The site on this target, a Glu S.griseus protease inhibitor-like protein from flowering plants, posed a problem of mixed chemistry. Helical glutamates, a loop with aspartates beside an arginine, and exposed hydrophobic side chains all lay within reach of one antibody Fv. A charge that suited one patch could be repelled by the next.

Target sequence: MHISSPPKYITKQYWKDSWPELVGAKGTEAEATIESENHLVNAVIVKEGMFVTADFRCDRVRVWVNKRGIVTRVPVIG

Starting Fv: VH: QVQLQQPGAEVVKPGASVRLSCKASGYTFTKYDMNWVKQRPGQGLEWIGNINPKIGTTNHNEKFKSKATLTADTSSSTAYMQLSSLTSDDSAVYYCARELEYESSMAYWGQGTTLTVSS VL: DVQMTQSPASLSVSVGETVTITCRASENIELALAWYQQKQGKSPQLLVYAASYLGAGVPSRFSGSGSGTQYSLKINSLQSEDFGSYYCQHFSSTSSTFGSGTKLEIK

Predicted structure:
């Protein structure tokens, strides 16, 4: 089951769901930043080339990193 | 280093409820879903459900939706499963299992709790 | 939800033989399949995830394959420590279904 909607007095704009600014950052720093900015998600570091499922999760942000641990894709909820 | 500790055995009477525990260590408890699996003596594995310990959302196998209630206590890094209205069909080993870092496959398993429902 | 049909239910085989266990899913599961080994009295242990990737420390005589609805676990040159039960599992973030299991007996 997906994350329930935020309370109705809070607009969707309070729920950050994308981190384009983190491309090029160190993956461990990106992980911490994502979880600090959205408390409803877990960030999971994934090395480029690893298998991932095609499912969608509202509570997950995959942080794709290269061999040096540097973020290579925009982290997004999914 | 990841460890999931479960009590070895529980004996309970029919009609009662029981709460089984799974204490996690060696990782950040809130980062991964915790799964529960049933195995009756000499039988196969049945997935009961899972819980996201960070936000408390749960998913259940429909068969167990009214039987099992899944909770987590982040302060103690412990997942719980309460089984209600116990019958002899509930006598089984119950495992907790944590998913693999990238996927929902179950890389880490507790040793299981043997539940005996007996008069 | 997805149904998993696992076969055979049991096998009696000799050390050194090659064994294939199969699982069929009721719909395309796109490689979201794991295999587990369970020795009597023990917890299950992950053998294969994502249809074909070996779990940590799993001997290379084990291999997984398949796509779509049809998946297999192969054990080459069976060893005496390989006896026990084997289960496939379809998984997603919201559900999971195990196959009925295969009991592998040596001799």
């Amino acid at each position: 089951m997906h994350i329930s909607s935020p309370p109705k007095y809070i607009t969707k704009q309070y729920w950050k769901d994308s981190w384009p600014e983190l491309v090029g950052a160190k993956g461990t720093e990106a992980e911490a930043t994502i979880e600090s900015e959205n408390h409803l998600v877990n960030a999971v570091i994934v090395k480029e080339g690893m298998f991932v499922t095609a499912d969608f999760r509202c509570d997950r942000v995959r942080v794709w990193v290269n061999k040096r641990g540097i973020v290579t894709r925009v982290p997004v909820i999914g | 280093q990841v460890q999931l500790q479960q009590p070895g055995a529980e004996v309970v009477k029919p009609g009662a409820s029981v709460r089984l525990s799974c204490k996690a260590s060696g990782y950040t408890f809130t980062k991964y879903d915790m799964n529960w699996v049933k195995q009756r003596p000499g039988q196969g594995l049945e997935w009961i459900g899972n819980i996201n310990p960070k936000i408390g959302t749960t998913n259940h196998n429909e068969k167990f939706k009214s039987k099992a209630t899944l909770t987590a206590d982040t302060s103690s890094s412990t997942a719980y499963m309460q089984l209600s209205s116990l019958t002899s069909d509930d006598s089984a080993v119950y495992y907790c299992a944590r998913e693999l870092e990238y996927e929902s496959s179950m890389a880490y398993w507790g040793q299981g709790t043997t539940l005996t429902v007996s008069s | 939800d997805v149904q998993m049909t696992q076969s055979p239910a049991s096998l009696s085989v000799s050390v050194g033989e090659t064994v294939t266990i199969t699982c069929r899913a009721s719909e395309n599961i796109e490689l979201a399949l794991a295999w587990y080994q369970q020795k009597q009295g023990k917890s299950p242990q992950l053998l294969v995830y994502a249809a074909s990737y070996l779990g940590a420390g799993v001997p290379s005589r084990f291999s997984g394959s398949g796509s779509g609805t049809q998946y297999s676990l192969k054990i080459n040159s069976l060893q005496s420590e390989d006896f026990g039960s084997y289960y496939c599992q379809h998984f997603s973030s919201t559900s999971s279904t195990f196959g009925s299991g295969t009991k592998l007996e040596i001799k």

Residues were numbered sequentially along each chain, not by an antibody convention. Every structure and binding outcome here was a prediction, with no measurement behind it. Each round was compared with the reference, the best design up to that point.

## Round 1

Heavy-chain D33F replaced a CDR-H1 aspartate that formed a salt bridge with target Arg57 but also sat near target Asp59. With this substitution applied, predicted binding went down. Phe33 packed against both residues, which apparently did not repay the lost ion pair. The starting design remained the reference.

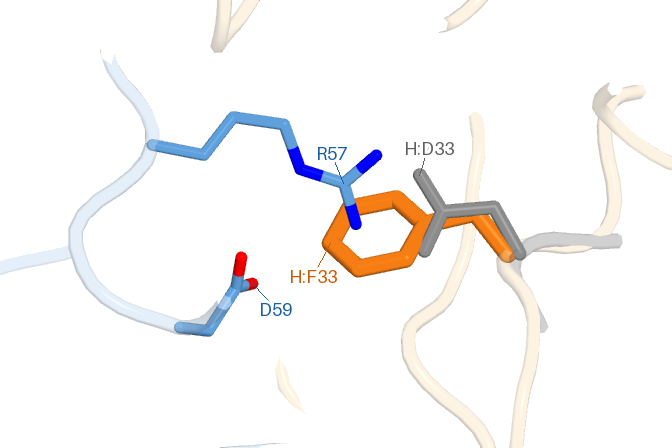
Heavy-chain D33F beside target Arg57 and Asp59, with the old side chain gray, the new one orange and target residues blue. These views use one predicted model apiece and draw its polar contacts as dashes; the text goes by what most predictions agree on, which may be fewer bonds.

## Round 2

In light-chain E30D/S93D, the old Glu30 grazed target Phe51 and Ala54, while Ser93 hydrogen-bonded to target Asp55 and lay against Arg57. The pair amounted to a large downgrade in predicted binding and was dropped. No reliable pose emerged. A carboxylate at 93 may have repelled Asp55, though neither substitution was tested alone.

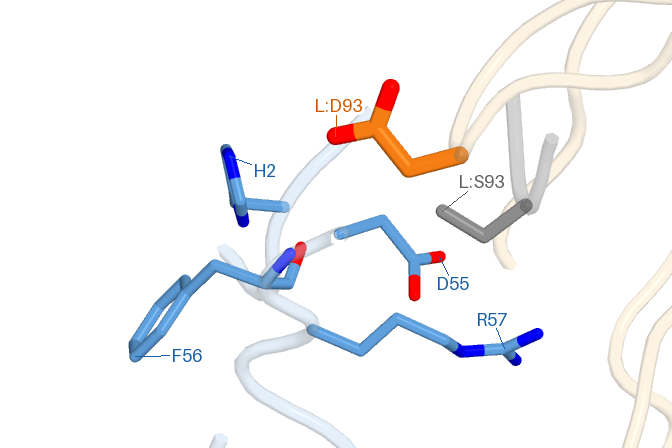
Light-chain S93D, overlaid on the earlier pose, near target Asp55, Phe56 and Arg57.

## Round 3

Next came heavy-chain E101Y/E103W in CDR-H3, where Glu101 brushed target Val44 and Glu103 rested on target Thr53. The pair worsened modelled binding and was set aside. The complex could not be placed with confidence, so crowding by the large aromatic rings was only a guess.

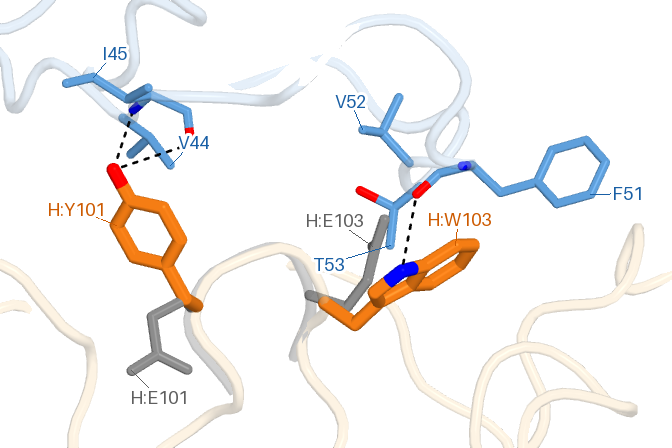
Heavy-chain E101Y/E103W near target Val44, Phe51, Val52 and Thr53.

## Round 4

Light-chain A50E was tried at a CDR-L2 alanine that packed against target Phe51. Binding dropped sharply, per the model, and Ala50 stayed. There was no dependable pose to inspect, but a longer, charged side chain probably fitted badly against this hydrophobic patch, where it would have to shed water without a compensating partner.

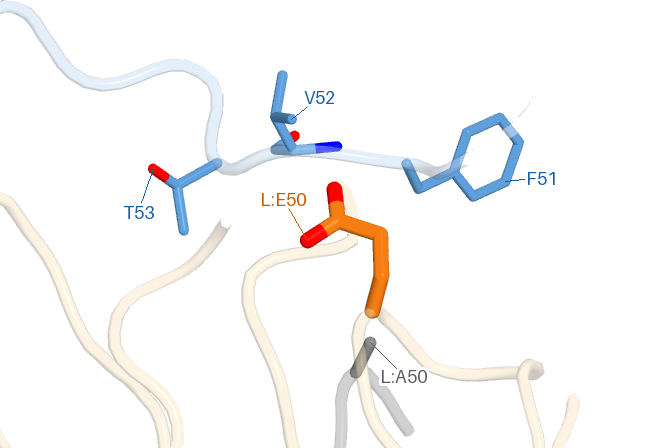
Light-chain A50E beside target Phe51, Val52 and Thr53.

## Round 5

Heavy-chain D33F/Y102Q was combined with light-chain Y53Q. Asp33 had paired with target Arg57, Tyr102 had covered target Val46 and Met50, and Tyr53 had leaned on target Phe51. When all three were applied, computed binding fell, and none was kept.

Phe33 again lay against Arg57 and Asp59. Gln102 retained the tyrosine's partners, reached target Val52 and made a backbone hydrogen bond to target Arg62, while Gln53 stayed on Phe51. Heavy-chain Ser104 gained a hydrogen bond to Arg57, but light-chain Leu31 left Phe51. Since D33F alone had been unfavorable, the result said little about either glutamine.

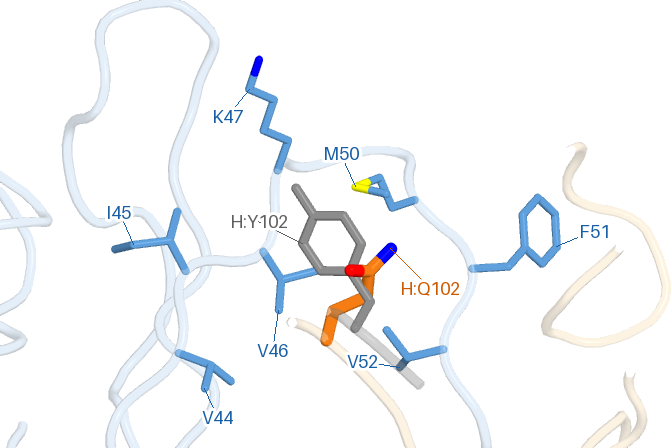
Heavy-chain Y102Q among target Val44, Val46, Met50 and Val52.

## Round 6

Heavy-chain K31A/D33G/I55D altered three contacts. Lys31 formed salt bridges with target Glu31 and Glu35, packed on Asn42 and hydrogen-bonded to the Ala43 backbone. Asp33 paired with target Arg57, and Ile55 touched target Leu40.

The set proved a severe downgrade in expected binding and was discarded. No convincing pose remained. Stripping out salt bridges while putting a charge beside a leucine offered a plausible reason, but the blame could not be divided.

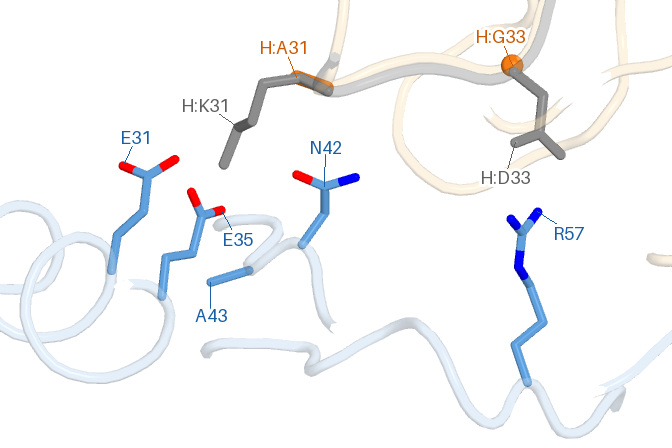
Heavy-chain K31A/D33G, overlaid on the earlier pose, with target Glu31, Glu35, Asn42, Ala43 and Arg57.

## Round 7

Heavy-chain E101N exchanged the glutamate that brushed target Val44 for a shorter, neutral amide. It improved predicted binding and became the reference.

Asn101 still only grazed Val44. Its neighbor Tyr102 gained packing on Val44 and left target Met50, and heavy-chain Lys31 lost its packing on target Asn42. These contacts did not clearly explain the gain, though a small uncharged residue may have let CDR-H3 settle more comfortably.

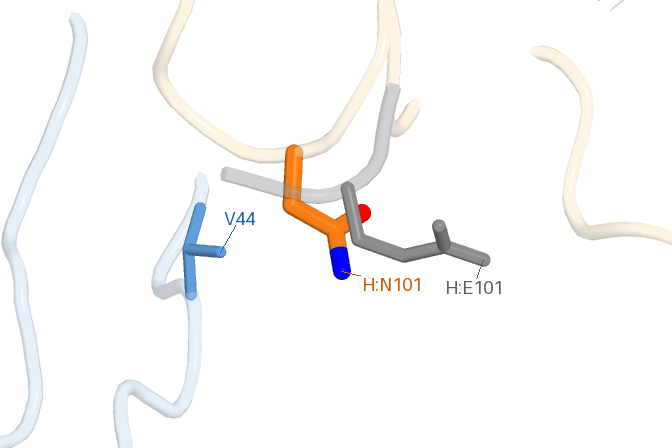
Heavy-chain E101N beside target Val44.

## Round 8

Heavy-chain Y102Q was tried with light-chain L31R. In the reference, Tyr102 packed on target Val44 and made a backbone hydrogen bond to Arg60, while Leu31 touched target Phe51. Binding rose, per the model, and both substitutions were carried forward.

Gln102 packed against target Asn42, Val44 and Arg60, hydrogen-bonded to the Ala43 backbone, and used its own backbone to bond with Arg57 and Arg60. Arg31 kept the Phe51 contact. Heavy-chain Glu103 gained a hydrogen bond to target Thr53 but drew near the like-charged Asp55. A slim amide plausibly suited the exposed strand backbone, although Gln102 had sat differently in round 5 and could not be credited separately from Arg31.

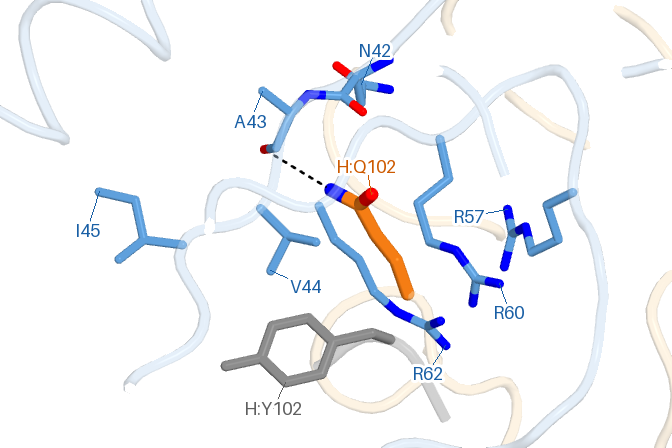
Heavy-chain Y102Q with target Asn42, Ala43, Val44, Arg57 and Arg60.

## Round 9

The substitutions were heavy-chain D33F/E103D/S105I. Asp33 still paired with target Arg57 close to Asp59. Glu103 hydrogen-bonded to target Thr53 and formed salt bridges with Arg60 and Arg62, while lying near Asp55. Ser105 had no stable contact. With the three applied, predicted binding went up, and this design became the reference.

Phe33 packed on Arg57 and Asp59, Asp103 only skimmed Thr53, Arg57 and Arg60, and Ile105 made no lasting contact. Heavy-chain Ser104 gained a hydrogen bond to Arg57 as Gln102 lost its own. Relief of repulsion near both target aspartates may have outweighed the lost salt bridges. Heavy-chain Glu99 also paired with Arg57 in this design, perhaps making Asp33 more dispensable than in round 1. No single substitution was isolated.

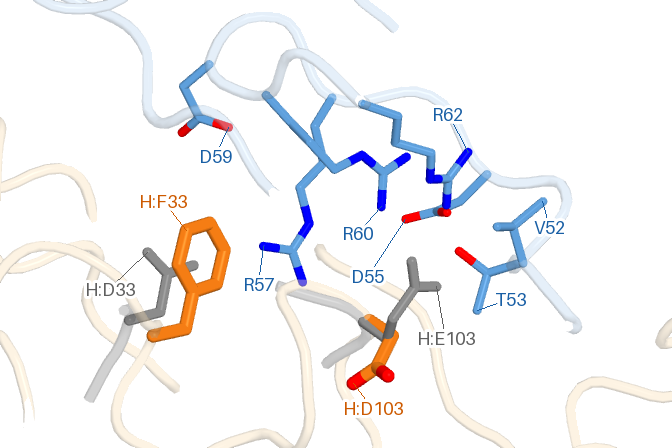
Heavy-chain D33F/E103D with target Thr53, Asp55, Arg57, Asp59, Arg60 and Arg62.

## Round 10

Heavy-chain T30S/D103L was joined by light-chain Y53S. Thr30 bonded through its backbone to target Asn42, Asp103 lay loosely by target Thr53, Arg57 and Arg60, and Tyr53 packed on target Phe51. The combination was a steep downgrade in computed binding and was rejected.

Ser30 kept the backbone bond, Leu103 turned to target Phe51 and Val52, and Ser53 lost contact. Heavy-chain Asn52 gained a hydrogen bond to Asn42, heavy-chain Ile55 reached target Asp59, and light-chain Phe91 reached Phe51. However, heavy-chain Glu99 lost its Arg57 salt bridge, and Lys31 and Phe33 on that chain lost packing on Asn42 and Asp59, respectively. The new contacts seemingly could not replace that ion pair and the tyrosine ring.

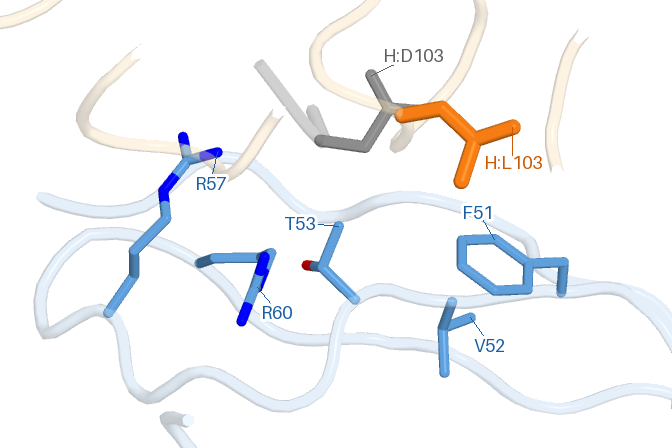
Heavy-chain D103L with target Phe51, Val52, Thr53, Arg57 and Arg60.

## Round 11

Heavy-chain T57V swapped a hydroxyl for a methyl group at a CDR-H2 position that just reached target Asp59. It left predicted binding about where it was, so the reference stood. Val57 made no persistent contact, suggesting that this peripheral position contributed little.

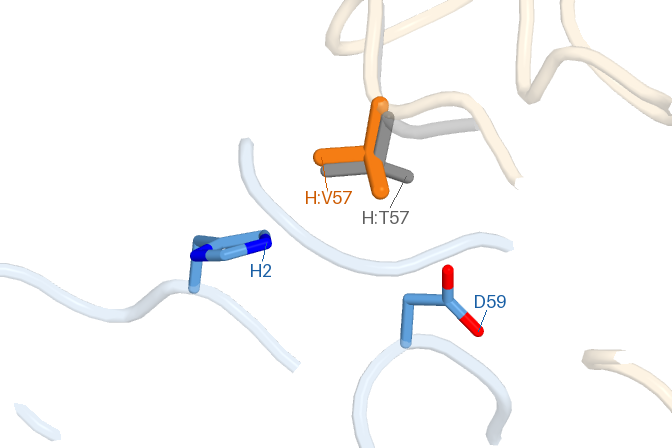
Heavy-chain T57V near target His2 and Asp59.

## Round 12

Light-chain F91L was tried where the CDR-L3 ring rested on target Thr53. Binding held roughly steady, per the model, and Phe91 was retained. Leu91 had no consistent contact, and light-chain Ser93 came away from target Arg57. Neither contact appeared to bear much load.

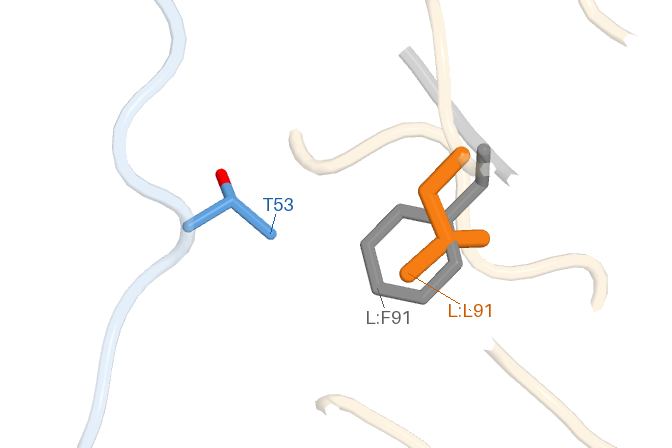
Light-chain F91L beside target Thr53.

## Round 13

Heavy-chain K31Y replaced the lysine that engaged target Glu31, Glu35, Asn42 and the Ala43 backbone. Once it was applied, expected binding fell steeply, so Lys31 stayed. The variant had no trustworthy pose. Tyrosine could not supply the positive charge that matched the helical glutamates, a likely cause that also fitted the alanine variant in round 6.

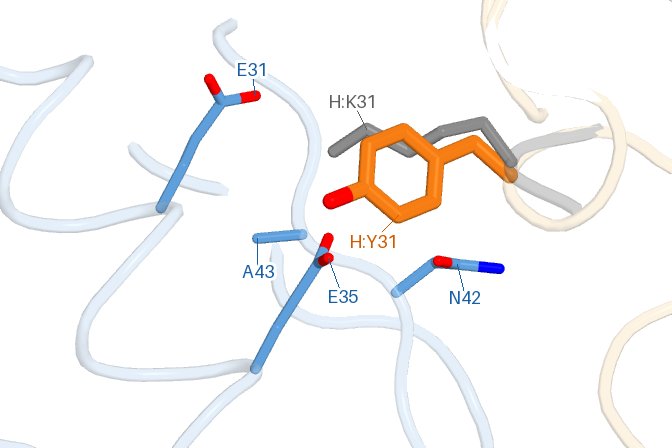
Heavy-chain K31Y, overlaid on the earlier pose, with target Glu31, Glu35, Asn42 and Ala43.

## Round 14

In heavy-chain T30R/I55L/E99S, the old Thr30 made a backbone bond to target Asn42, Ile55 packed on target Leu40, and Glu99 paired with target Arg57. The trio was a major downgrade in modelled binding and was not kept.

Arg30 preserved the backbone bond and added a salt bridge to target Glu35, Leu55 touched Leu40 and Asp59, and Ser99 touched nothing steadily. Heavy-chain Asn52 and Lys54 gained contacts with Asn42. Heavy-chain Lys31 gained packing on target Glu31 but lost its hold on Asn42 and Ala43, and Phe33 left Asp59. As in round 10, a large predicted decline accompanied loss of the Glu99 salt bridge, which implicated it without proving the case.

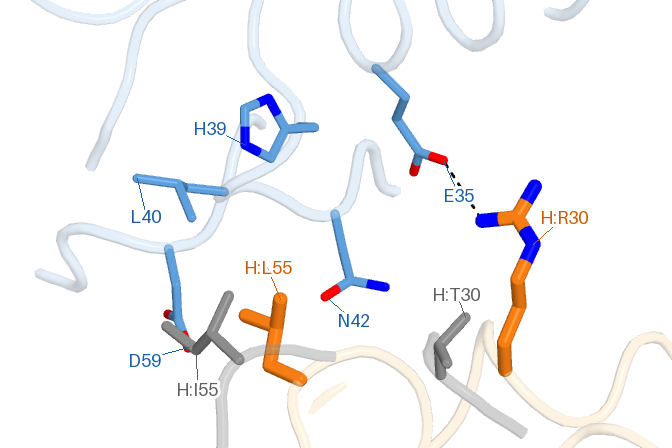
Heavy-chain T30R/I55L with target Glu35, Leu40, Asn42 and Asp59.

## Round 15

Heavy-chain I55R and light-chain A50L replaced residues that packed on target Leu40 and Phe51, respectively. Together they worsened predicted binding, leaving the reference unchanged.

Arg55 only skirted target Leu40, Cys58 and Asp59. Leu50 spread across target Phe51, Val52 and Thr53, and heavy-chain Lys54 gained a hydrogen bond to target Asn42. Weaker hydrophobic packing at Leu40 may have been responsible, or position 50 may have had little room for anything larger than alanine.

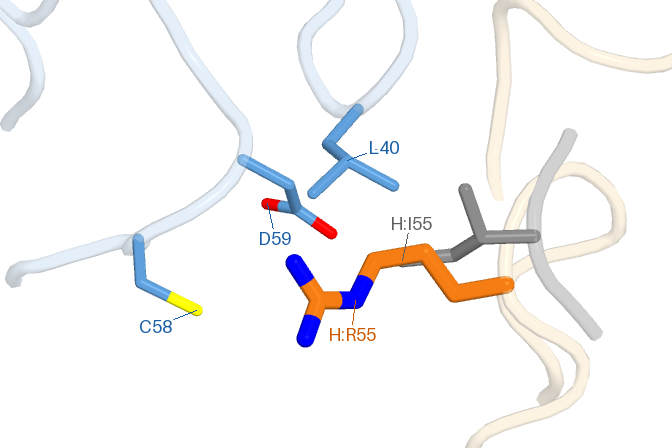
Heavy-chain I55R near target Leu40, Cys58 and Asp59.

## What the predictions favored

The best design came from round 9 and carried heavy-chain D33F/E101N/Y102Q/E103D/S105I with light-chain L31R. It was predicted to bind far better than the starting Fv, with a confidently modelled interface.

Final Fv: VH: QVQLQQPGAEVVKPGASVRLSCKASGYTFTKYFMNWVKQRPGQGLEWIGNINPKIGTTNHNEKFKSKATLTADTSSSTAYMQLSSLTSDDSAVYYCARELNQDSIMAYWGQGTTLTVSS VL: DVQMTQSPASLSVSVGETVTITCRASENIERALAWYQQKQGKSPQLLVYAASYLGAGVPSRFSGSGSGTQYSLKINSLQSEDFGSYYCQHFSSTSSTFGSGTKLEIK

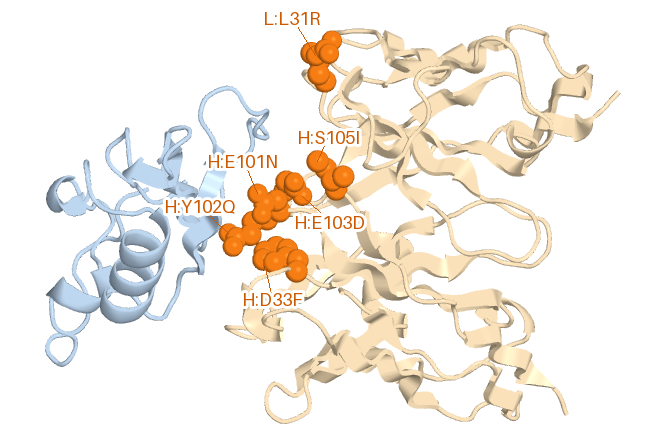
The final complex, with the target pale blue, the binder pale orange and side chains that differ from the start as orange spheres.

The predictions favored a lysine at heavy-chain 31, facing target Glu31 and Glu35, and a carboxylate for target Arg57, finally supplied by heavy-chain Glu99. Heavy-chain Phe33 was unfavorable alone and succeeded only alongside CDR-H3 changes. In that loop, small, neutral Asn101 had the clearest support. Gln102, bonding to the target strands, and the shorter Asp103 belonged to favorable combinations.

The hydrophobic patches appeared to want uncharged packing, from heavy-chain Ile55 on target Leu40 and from light-chain Ala50 and Tyr53 on target Phe51. Heavy-chain 57 and light-chain 91 tolerated conservative changes. The predictions argued against removing the lysine or placing an acid at light-chain 50. Less directly, they also disfavored leaving Arg57 unpaired, adding an acid beside target Asp55, or installing large aromatics at heavy-chain 101 and 103 together.